# Reading an antibody interface on a Gracilimonas response regulator

The target was a response regulator transcription factor from Gracilimonas sp., possibly just one domain of it. Its site comprised helical surfaces and adjoining loops, mixing charged, polar and leucine side chains. The binder was an antibody Fv, numbered sequentially along each chain.

Target sequence: MDLDKLKTLSGREIEVLKLVAAMKTSAEIAESLLLTPKTVENHRGCIAKKLDLKGNNSVLRYAVKYRTEIKNFTIRPK

Starting Fv: VH: QVQLVESGGGVVQPGRSLRLSCAASGFTSSNSDSHWVRQAPGKGLEWVAVMIQVTGLEDYVDSVKGRFTISRDNSKNTLYLQMNRLRAEDTAVYYCARYQRVTVIIGGRPQPPYMAVWGQGTTVTVSS VL: DIQMTQSPSSLSASVGDRVTITCRASQGIDDELGWYQQKPGKAPKRLIYAADKLQSGVPSRFSGSGSGTEFTLTISSVQPEDFVTYYCLQYYDSASTFGGGTKVEIK

A model of the two together, with the target as the first chain:
Amino acid sequence: MDLDKLKTLSGREIEVLKLVAAMKTSAEIAESLLLTPKTVENHRGCIAKKLDLKGNNSVLRYAVKYRTEIKNFTIRPK
Amino acid sequence: QVQLVESGGGVVQPGRSLRLSCAASGFTSSNSDSHWVRQAPGKGLEWVAVMIQVTGLEDYVDSVKGRFTISRDNSKNTLYLQMNRLRAEDTAVYYCARYQRVTVIIGGRPQPPYMAVWGQGTTVTVSS
Amino acid sequence: DIQMTQSPSSLSASVGDRVTITCRASQGIDDELGWYQQKPGKAPKRLIYAADKLQSGVPSRFSGSGSGTEFTLTISSVQPEDFVTYYCLQYYDSASTFGGGTKVEIK
């Protein structure tokens, strides 16, 4: 797991990644974050790009592999 | 029935601290994002901070990072903004705002309708 | 991070005119944009969410359009109470951003 790459994610992308790691679908994530499912899907695409992940369900596979680390990851204001 | 009331504003010298409060009533607790927004005299709206209920994420506008802290006391249904090392440019009316999901079934299609509720504001003046 | 450029900063109109206000985002934000109205001395009121969805209780003369980076608020026939200030807000990211505002003035 690359902490430097995780630091490049936006606040929304971190929220989406955490909820994917909690096994939420894009529709469930959208409901929780008050976004559309389309926007959640776009954030998942951006996560995959920033983390250099390839293939179907790459964000889910990554989130499952590093679930504990993602759950505990915190962005704090400077 | 849903209301937000801000308090804690006042006149303070630069470098001092204030804590703003935002008391909420009539809200359901699920899927509620809480925000602070400010407006300097004669200027536009500036988003300041958010606390995302479901993830616990906090985020801030760059100009207040490291100086302001958003927090919540669920037992009192109250949102706070701790403002440290205040500067003249922090002078503004501060609003709290909350968004929560209102479940609405329209034509079998899920829609993200939510209620945007704002308080009436509290004034912070930072001057010598 | 995401900059919102709102134009014009002010405009003049007569009652009954069609008014359009635009916002441009510095990156794609899908449809995660709201439009707000603010009367002097009052808190803002949301008119439009998700770019084109009318908030309950808002008159149907207000409409929103756009997606991606370009967005428009339209008032089809301006009424006396509409001569106030309007803001767009992106909530695509957790760090939201308001546009600079548009003051609609009576001609």

All structures and binding outcomes were computed, not measured. Each candidate was compared with the parent sequence, the best design up to that point.

## 1. Light-chain positions 91 and 92

Light-chain p.Tyr91Phe and p.Tyr92Gln were predicted to diminish binding sharply. In the parent's CDR-L3, Tyr91 lay against target Leu35 and Tyr92 against target Thr39 and His43, with their backbones hydrogen bonding to the target. The candidate could not be placed reliably, leaving the cause unresolved.

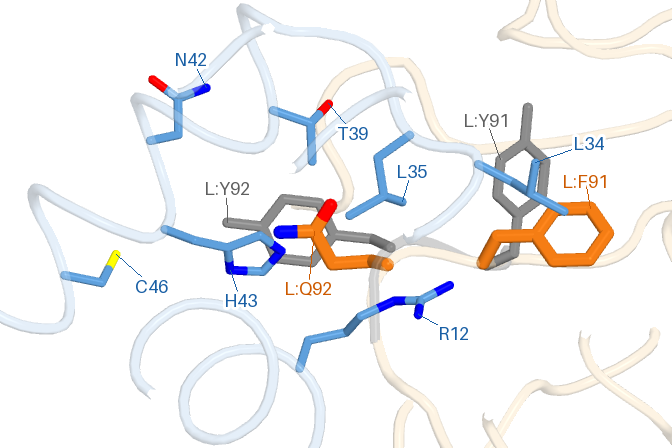
Light-chain p.Tyr91Phe and p.Tyr92Gln near target Arg12, Leu35, Thr39 and His43, with old side chains gray, new ones orange and target residues blue. Throughout, dashed lines are the polar contacts of just the one model drawn; the text goes by what most predictions agree on, which may be fewer bonds.

## 2. Heavy-chain positions 54 and 57

With heavy-chain p.Val54Thr and p.Leu57Asn, the candidate was a far poorer predicted binder. In CDR-H2, Val54 had rested on target Ser32, and Leu57 on target Gly11 and Glu15. No dependable complex emerged, perhaps because polar replacements weakened this packing.

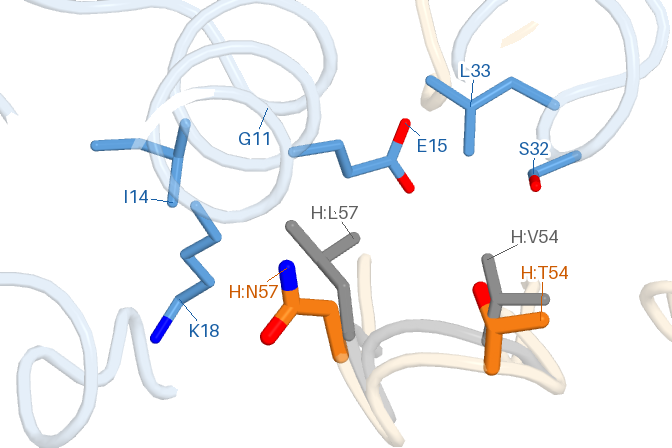
Heavy-chain p.Val54Thr and p.Leu57Asn, superposed on the parent's pose, near target Gly11, Glu15 and Ser32.

## 3. Heavy-chain positions 52 and 100

Heavy-chain p.Ile52Thr and p.Gln100Glu were predicted to boost binding greatly. Ile52 had only packed against target Glu15; threonine kept that contact and added a hydrogen bond, plausibly because its hydroxyl suited the carboxylate. In CDR-H3, Gln100 had grazed target Leu34, while Glu100 found no lasting partner. Neither substitution was tested alone, and both entered the parent sequence.

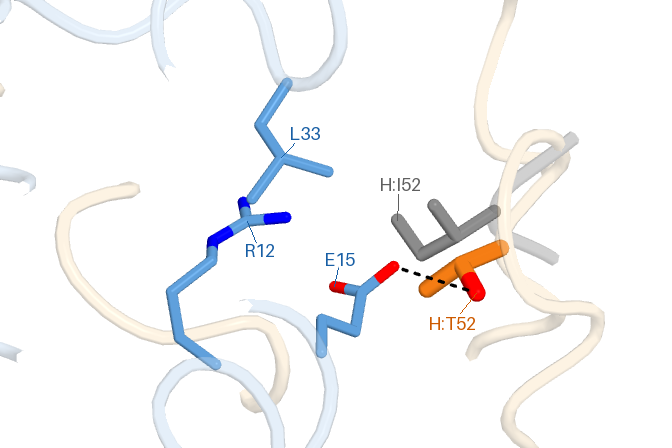
Heavy-chain p.Ile52Thr with target Arg12, Glu15 and Leu33.

## 4. Heavy-chain positions 31 and 112

Predicted binding was essentially unchanged by heavy-chain p.Asn31Lys and p.Pro112Lys. Position 31, in CDR-H1, went from brushing target Leu34 to brushing Ser32, and position 112, in CDR-H3, had no persistent contact either way. The parent was retained.

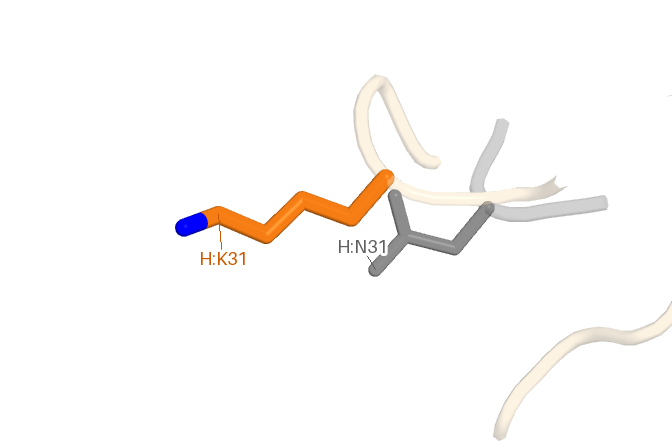
Heavy-chain p.Asn31Lys, with no target residue close enough to draw.

## 5. Light-chain positions 30 and 93

The candidate carrying light-chain p.Asp30Ile and p.Asp93Ile was expected to be a much weaker binder. In CDR-L1, Ile30 traded hydrogen bonds to target Thr39 and Asn42 for packing on Lys38 and Asn42. Ile93 lost the aspartate's hydrogen bond to the target Arg12 backbone, which a hydrocarbon side chain cannot make. Some CDR-H2 contacts also disappeared.

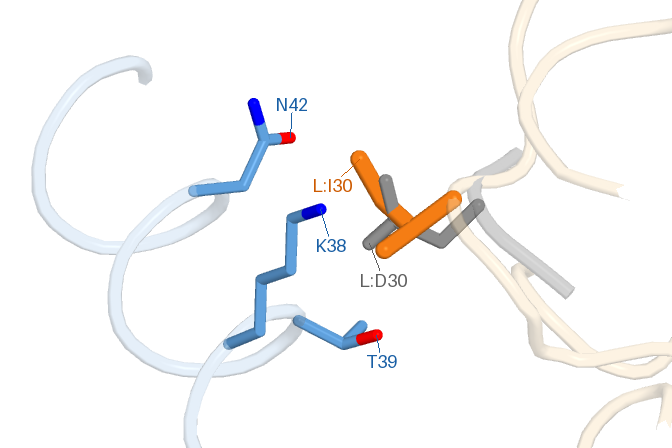
Light-chain p.Asp30Ile with target Lys38, Thr39 and Asn42.

## 6. Heavy-chain position 55 and light-chain position 32

Heavy-chain p.Thr55Ile with light-chain p.Glu32Ile gave a poorer predicted binder. Ile55 packed on target Glu15 and Lys18 but lacked threonine's hydrogen bond to Glu15. Glu32 had bonded to target Thr39 and the Thr36 backbone, whereas Ile32 only skimmed Leu35 and Thr39. Either loss of polar bonding could have mattered.

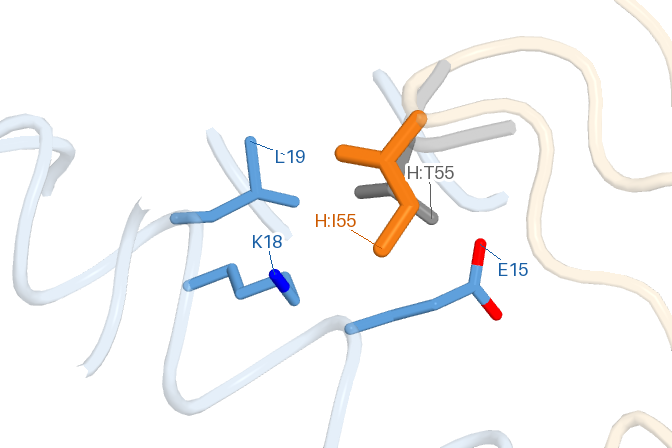
Heavy-chain p.Thr55Ile with target Glu15, Lys18 and Leu19.

## 7. Heavy-chain position 52 and light-chain position 32

Together, heavy-chain p.Thr52Arg and light-chain p.Glu32Thr were predicted to diminish binding. Arg52 formed a salt bridge with target Glu15 but brought positive charge near target Arg12, whose salt bridge with heavy-chain Asp33 vanished. The shorter Thr32 packed on target Thr39 without glutamate's hydrogen bonds. The new ion pair apparently could not offset these costs.

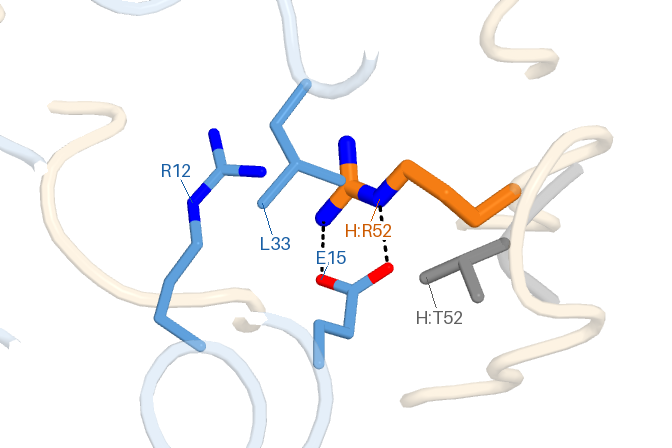
Heavy-chain p.Thr52Arg with target Arg12, Glu15 and Leu33.

## 8. Heavy-chain position 59 and light-chain position 92

Heavy-chain p.Asp59Trp and light-chain p.Tyr92Asn yielded a much poorer predicted binder. Asp59 had made no consistent contact, while Tyr92 had covered target Thr39 and His43. Losing that ring or adding tryptophan's bulk might have been responsible, but the modelled pose was too uncertain to tell.

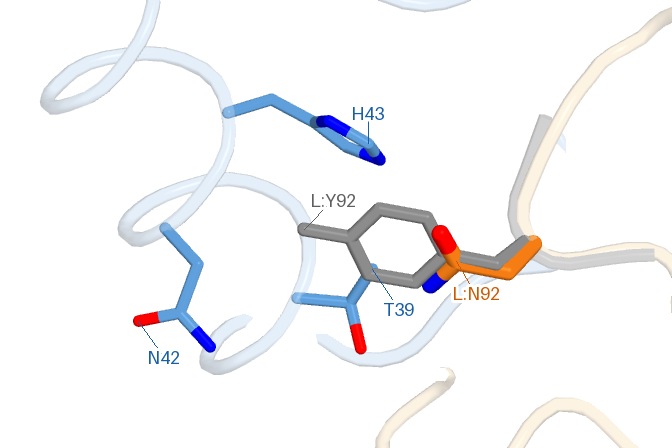
Light-chain p.Tyr92Asn with target Thr39, Asn42 and His43.

## 9. Light-chain position 30

Light-chain p.Asp30Val was expected to make a stronger binder. Valine gave up the hydrogen bonds to target Thr39 and Asn42 but packed against both, and against Lys38. Light-chain Tyr92 gained packing and a hydrogen bond at Asn42. Compact nonpolar packing seemed to suit this spot, suggesting that candidate 5 had suffered from its other substitution or from isoleucine's extra bulk. Val30 was carried forward.

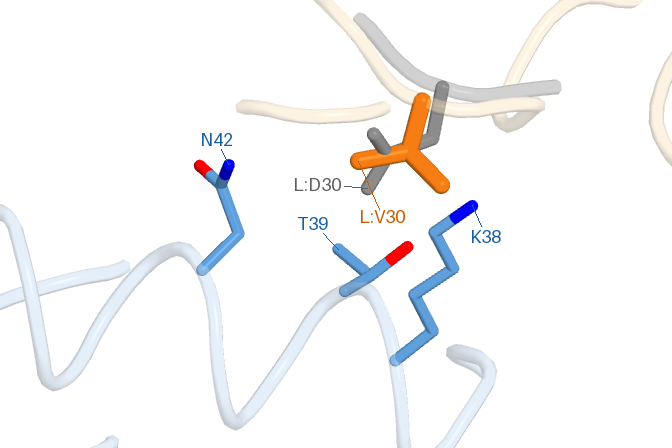
Light-chain p.Asp30Val with target Lys38, Thr39 and Asn42.

## 10. Heavy-chain positions 31 and 112

On the Val30 parent, heavy-chain p.Asn31Lys and p.Pro112Lys were predicted to boost binding. Neither old residue had held the target, and the lysines added only a glancing contact between Lys31 and target Ser32. Elsewhere, heavy-chain Tyr99 replaced Arg101 against target Leu34, and light-chain Asp31 gained a hydrogen bond to target Thr36. The benefit was probably indirect and, given candidate 4, dependent on background. Both lysines joined the parent sequence.

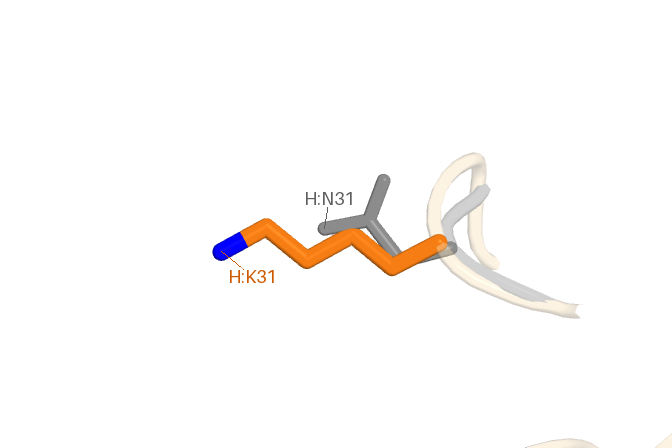
Heavy-chain p.Asn31Lys, with no target residue within drawing range.

## 11. Heavy-chain position 58 and light-chain position 91

Heavy-chain p.Glu58Gly with light-chain p.Tyr91Arg left predicted binding about level. Glu58 had grazed target Arg76 and Pro77; the glycine backbone bonded to Arg76. Arg91 exchanged packing on target Leu35 for hydrogen bonds to the Leu33 and Leu34 backbone, but sat near the like-charged target Arg12. Heavy-chain Thr52 lost its bond to target Glu15. Gains and losses seemed to cancel, and the parent stayed.

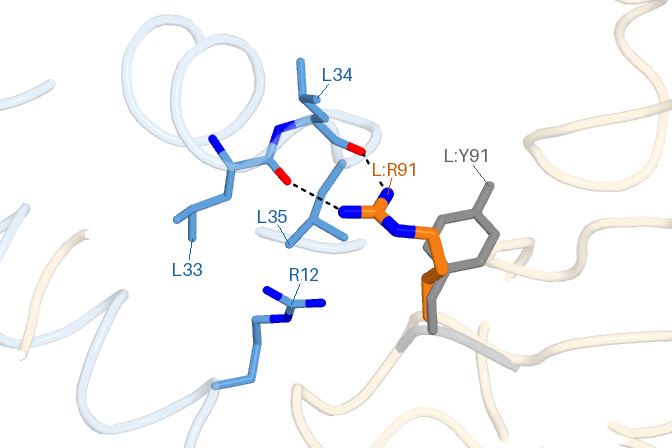
Light-chain p.Tyr91Arg with target Arg12, Leu33, Leu34 and Leu35.

## 12. Light-chain position 91

The light-chain p.Tyr91Lys candidate was a comparable predicted binder. Lysine replaced the ring's packing on target Leu35 with a hydrogen bond to the Leu34 backbone, apparently an even trade. Tyr91 was kept.

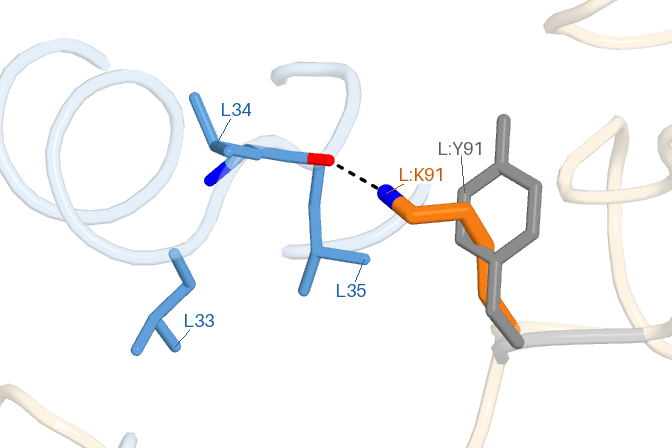
Light-chain p.Tyr91Lys with target Leu33, Leu34 and Leu35.

## 13. Light-chain positions 31 and 32

Light-chain p.Asp31Ile and p.Glu32Arg were expected to produce a far weaker binder. Both acidic residues had hydrogen bonded to target Thr36 and Thr39, a role for which isoleucine and arginine side chains are poor stand-ins. No trustworthy pose was obtained to confirm that explanation.

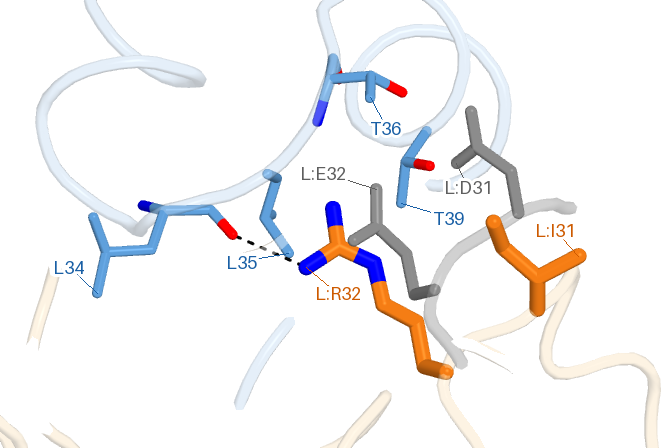
Light-chain p.Asp31Ile and p.Glu32Arg with target Leu34, Leu35, Thr36 and Thr39.

## 14. Heavy-chain position 31 and light-chain position 92

Combining heavy-chain p.Lys31Tyr with light-chain p.Tyr92Trp was predicted to diminish binding severely. Tyr31 lost lysine's faint contact with target Ser32. Trp92 still packed on target Thr39, Asn42 and His43 but lacked tyrosine's hydrogen bond to Asn42. Light-chain Val30 lost its packing on Thr39 and Asp31 its bond there, so the larger ring may have unsettled its neighbors.

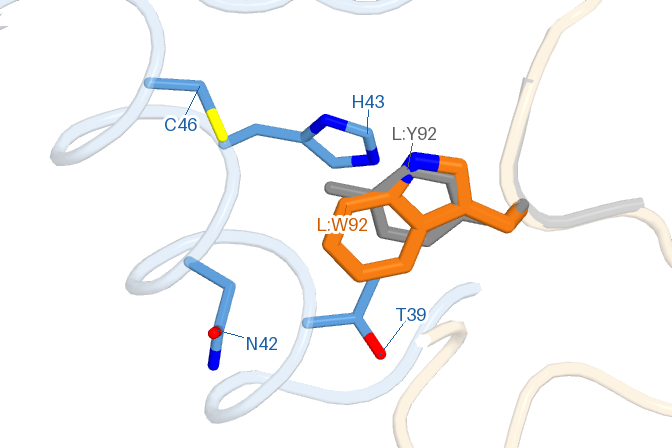
Light-chain p.Tyr92Trp with target Thr39, Asn42, His43 and Cys46.

## 15. Light-chain position 32

With light-chain p.Glu32Tyr, the candidate was a markedly poorer predicted binder. Tyrosine preserved most of glutamate's contacts but missed the bond to the target Thr36 side chain. Light-chain Val30 came off target Lys38 and Thr39, and heavy-chain Tyr114 off target Leu34. As with the other replacements here, losing the carboxylate probably hurt, and the ring's bulk may have added to the cost.

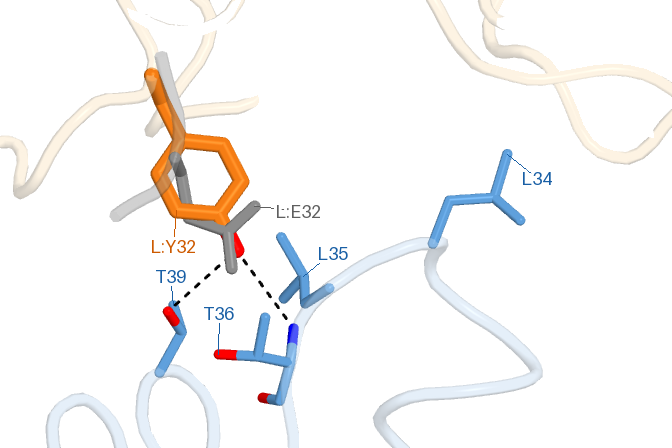
Light-chain p.Glu32Tyr with target Leu34, Leu35, Thr36 and Thr39.

## 16. Heavy-chain positions 33 and 55

Heavy-chain p.Asp33Asn and p.Thr55Ile were expected to give a weaker binder. Neutral Asn33 gave up the salt bridge to target Arg12. Ile55 added packing on target Ile14 but lost the hydrogen bond to Glu15, as did heavy-chain Thr52. The extra nonpolar contact apparently did not compensate.

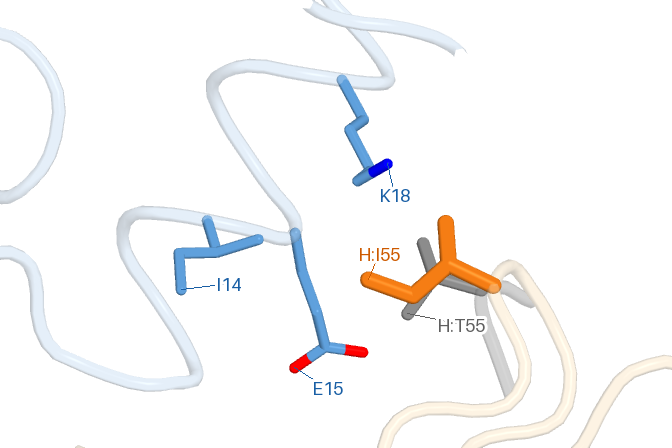
Heavy-chain p.Thr55Ile with target Ile14, Glu15 and Lys18.

## What the target favored

Candidate 10 was the best overall, a far better predicted binder than the start, with a confidently modelled interface. It carried heavy-chain p.Asn31Lys, p.Ile52Thr, p.Gln100Glu and p.Pro112Lys, and light-chain p.Asp30Val.

Final Fv: VH: QVQLVESGGGVVQPGRSLRLSCAASGFTSSKSDSHWVRQAPGKGLEWVAVMTQVTGLEDYVDSVKGRFTISRDNSKNTLYLQMNRLRAEDTAVYYCARYERVTVIIGGRPQKPYMAVWGQGTTVTVSS VL: DIQMTQSPSSLSASVGDRVTITCRASQGIVDELGWYQQKPGKAPKRLIYAADKLQSGVPSRFSGSGSGTEFTLTISSVQPEDFVTYYCLQYYDSASTFGGGTKVEIK

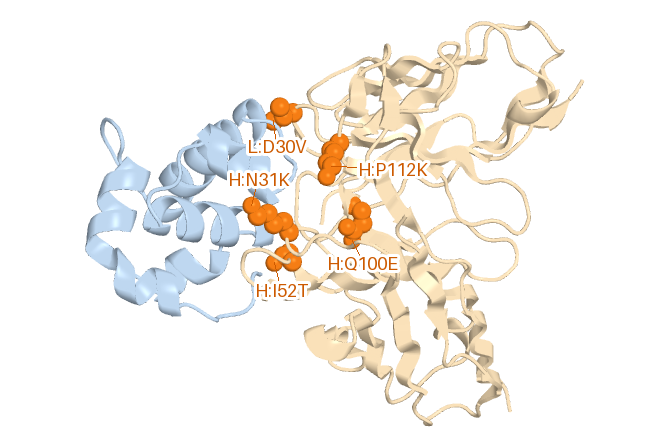
The final complex, with the target pale blue, the binder pale orange and side chains differing from the start as orange spheres.

On the heavy chain, the predictions favored small hydroxyl side chains at 52 and 55 for target Glu15, aspartate at 33 for target Arg12, and nonpolar Val54 and Leu57 alongside. Tyr99 and Tyr114 covered target Leu34.

On the light chain, they favored acidic residues at 31 and 32 for target Thr36 and Thr39, a compact valine at 30, tyrosine at 92 against target Thr39, Asn42 and His43, and Asp93 for the target Arg12 backbone. Position 91 tolerated long basic side chains. Because most substitutions came in pairs, only light-chain positions 30, 32 and 91 had isolated evidence.

The predictions argued chiefly against replacing light-chain Glu32 or Tyr92, putting arginine at heavy-chain 52, and trading the hydrogen bonds to target Glu15 for extra hydrophobic contact.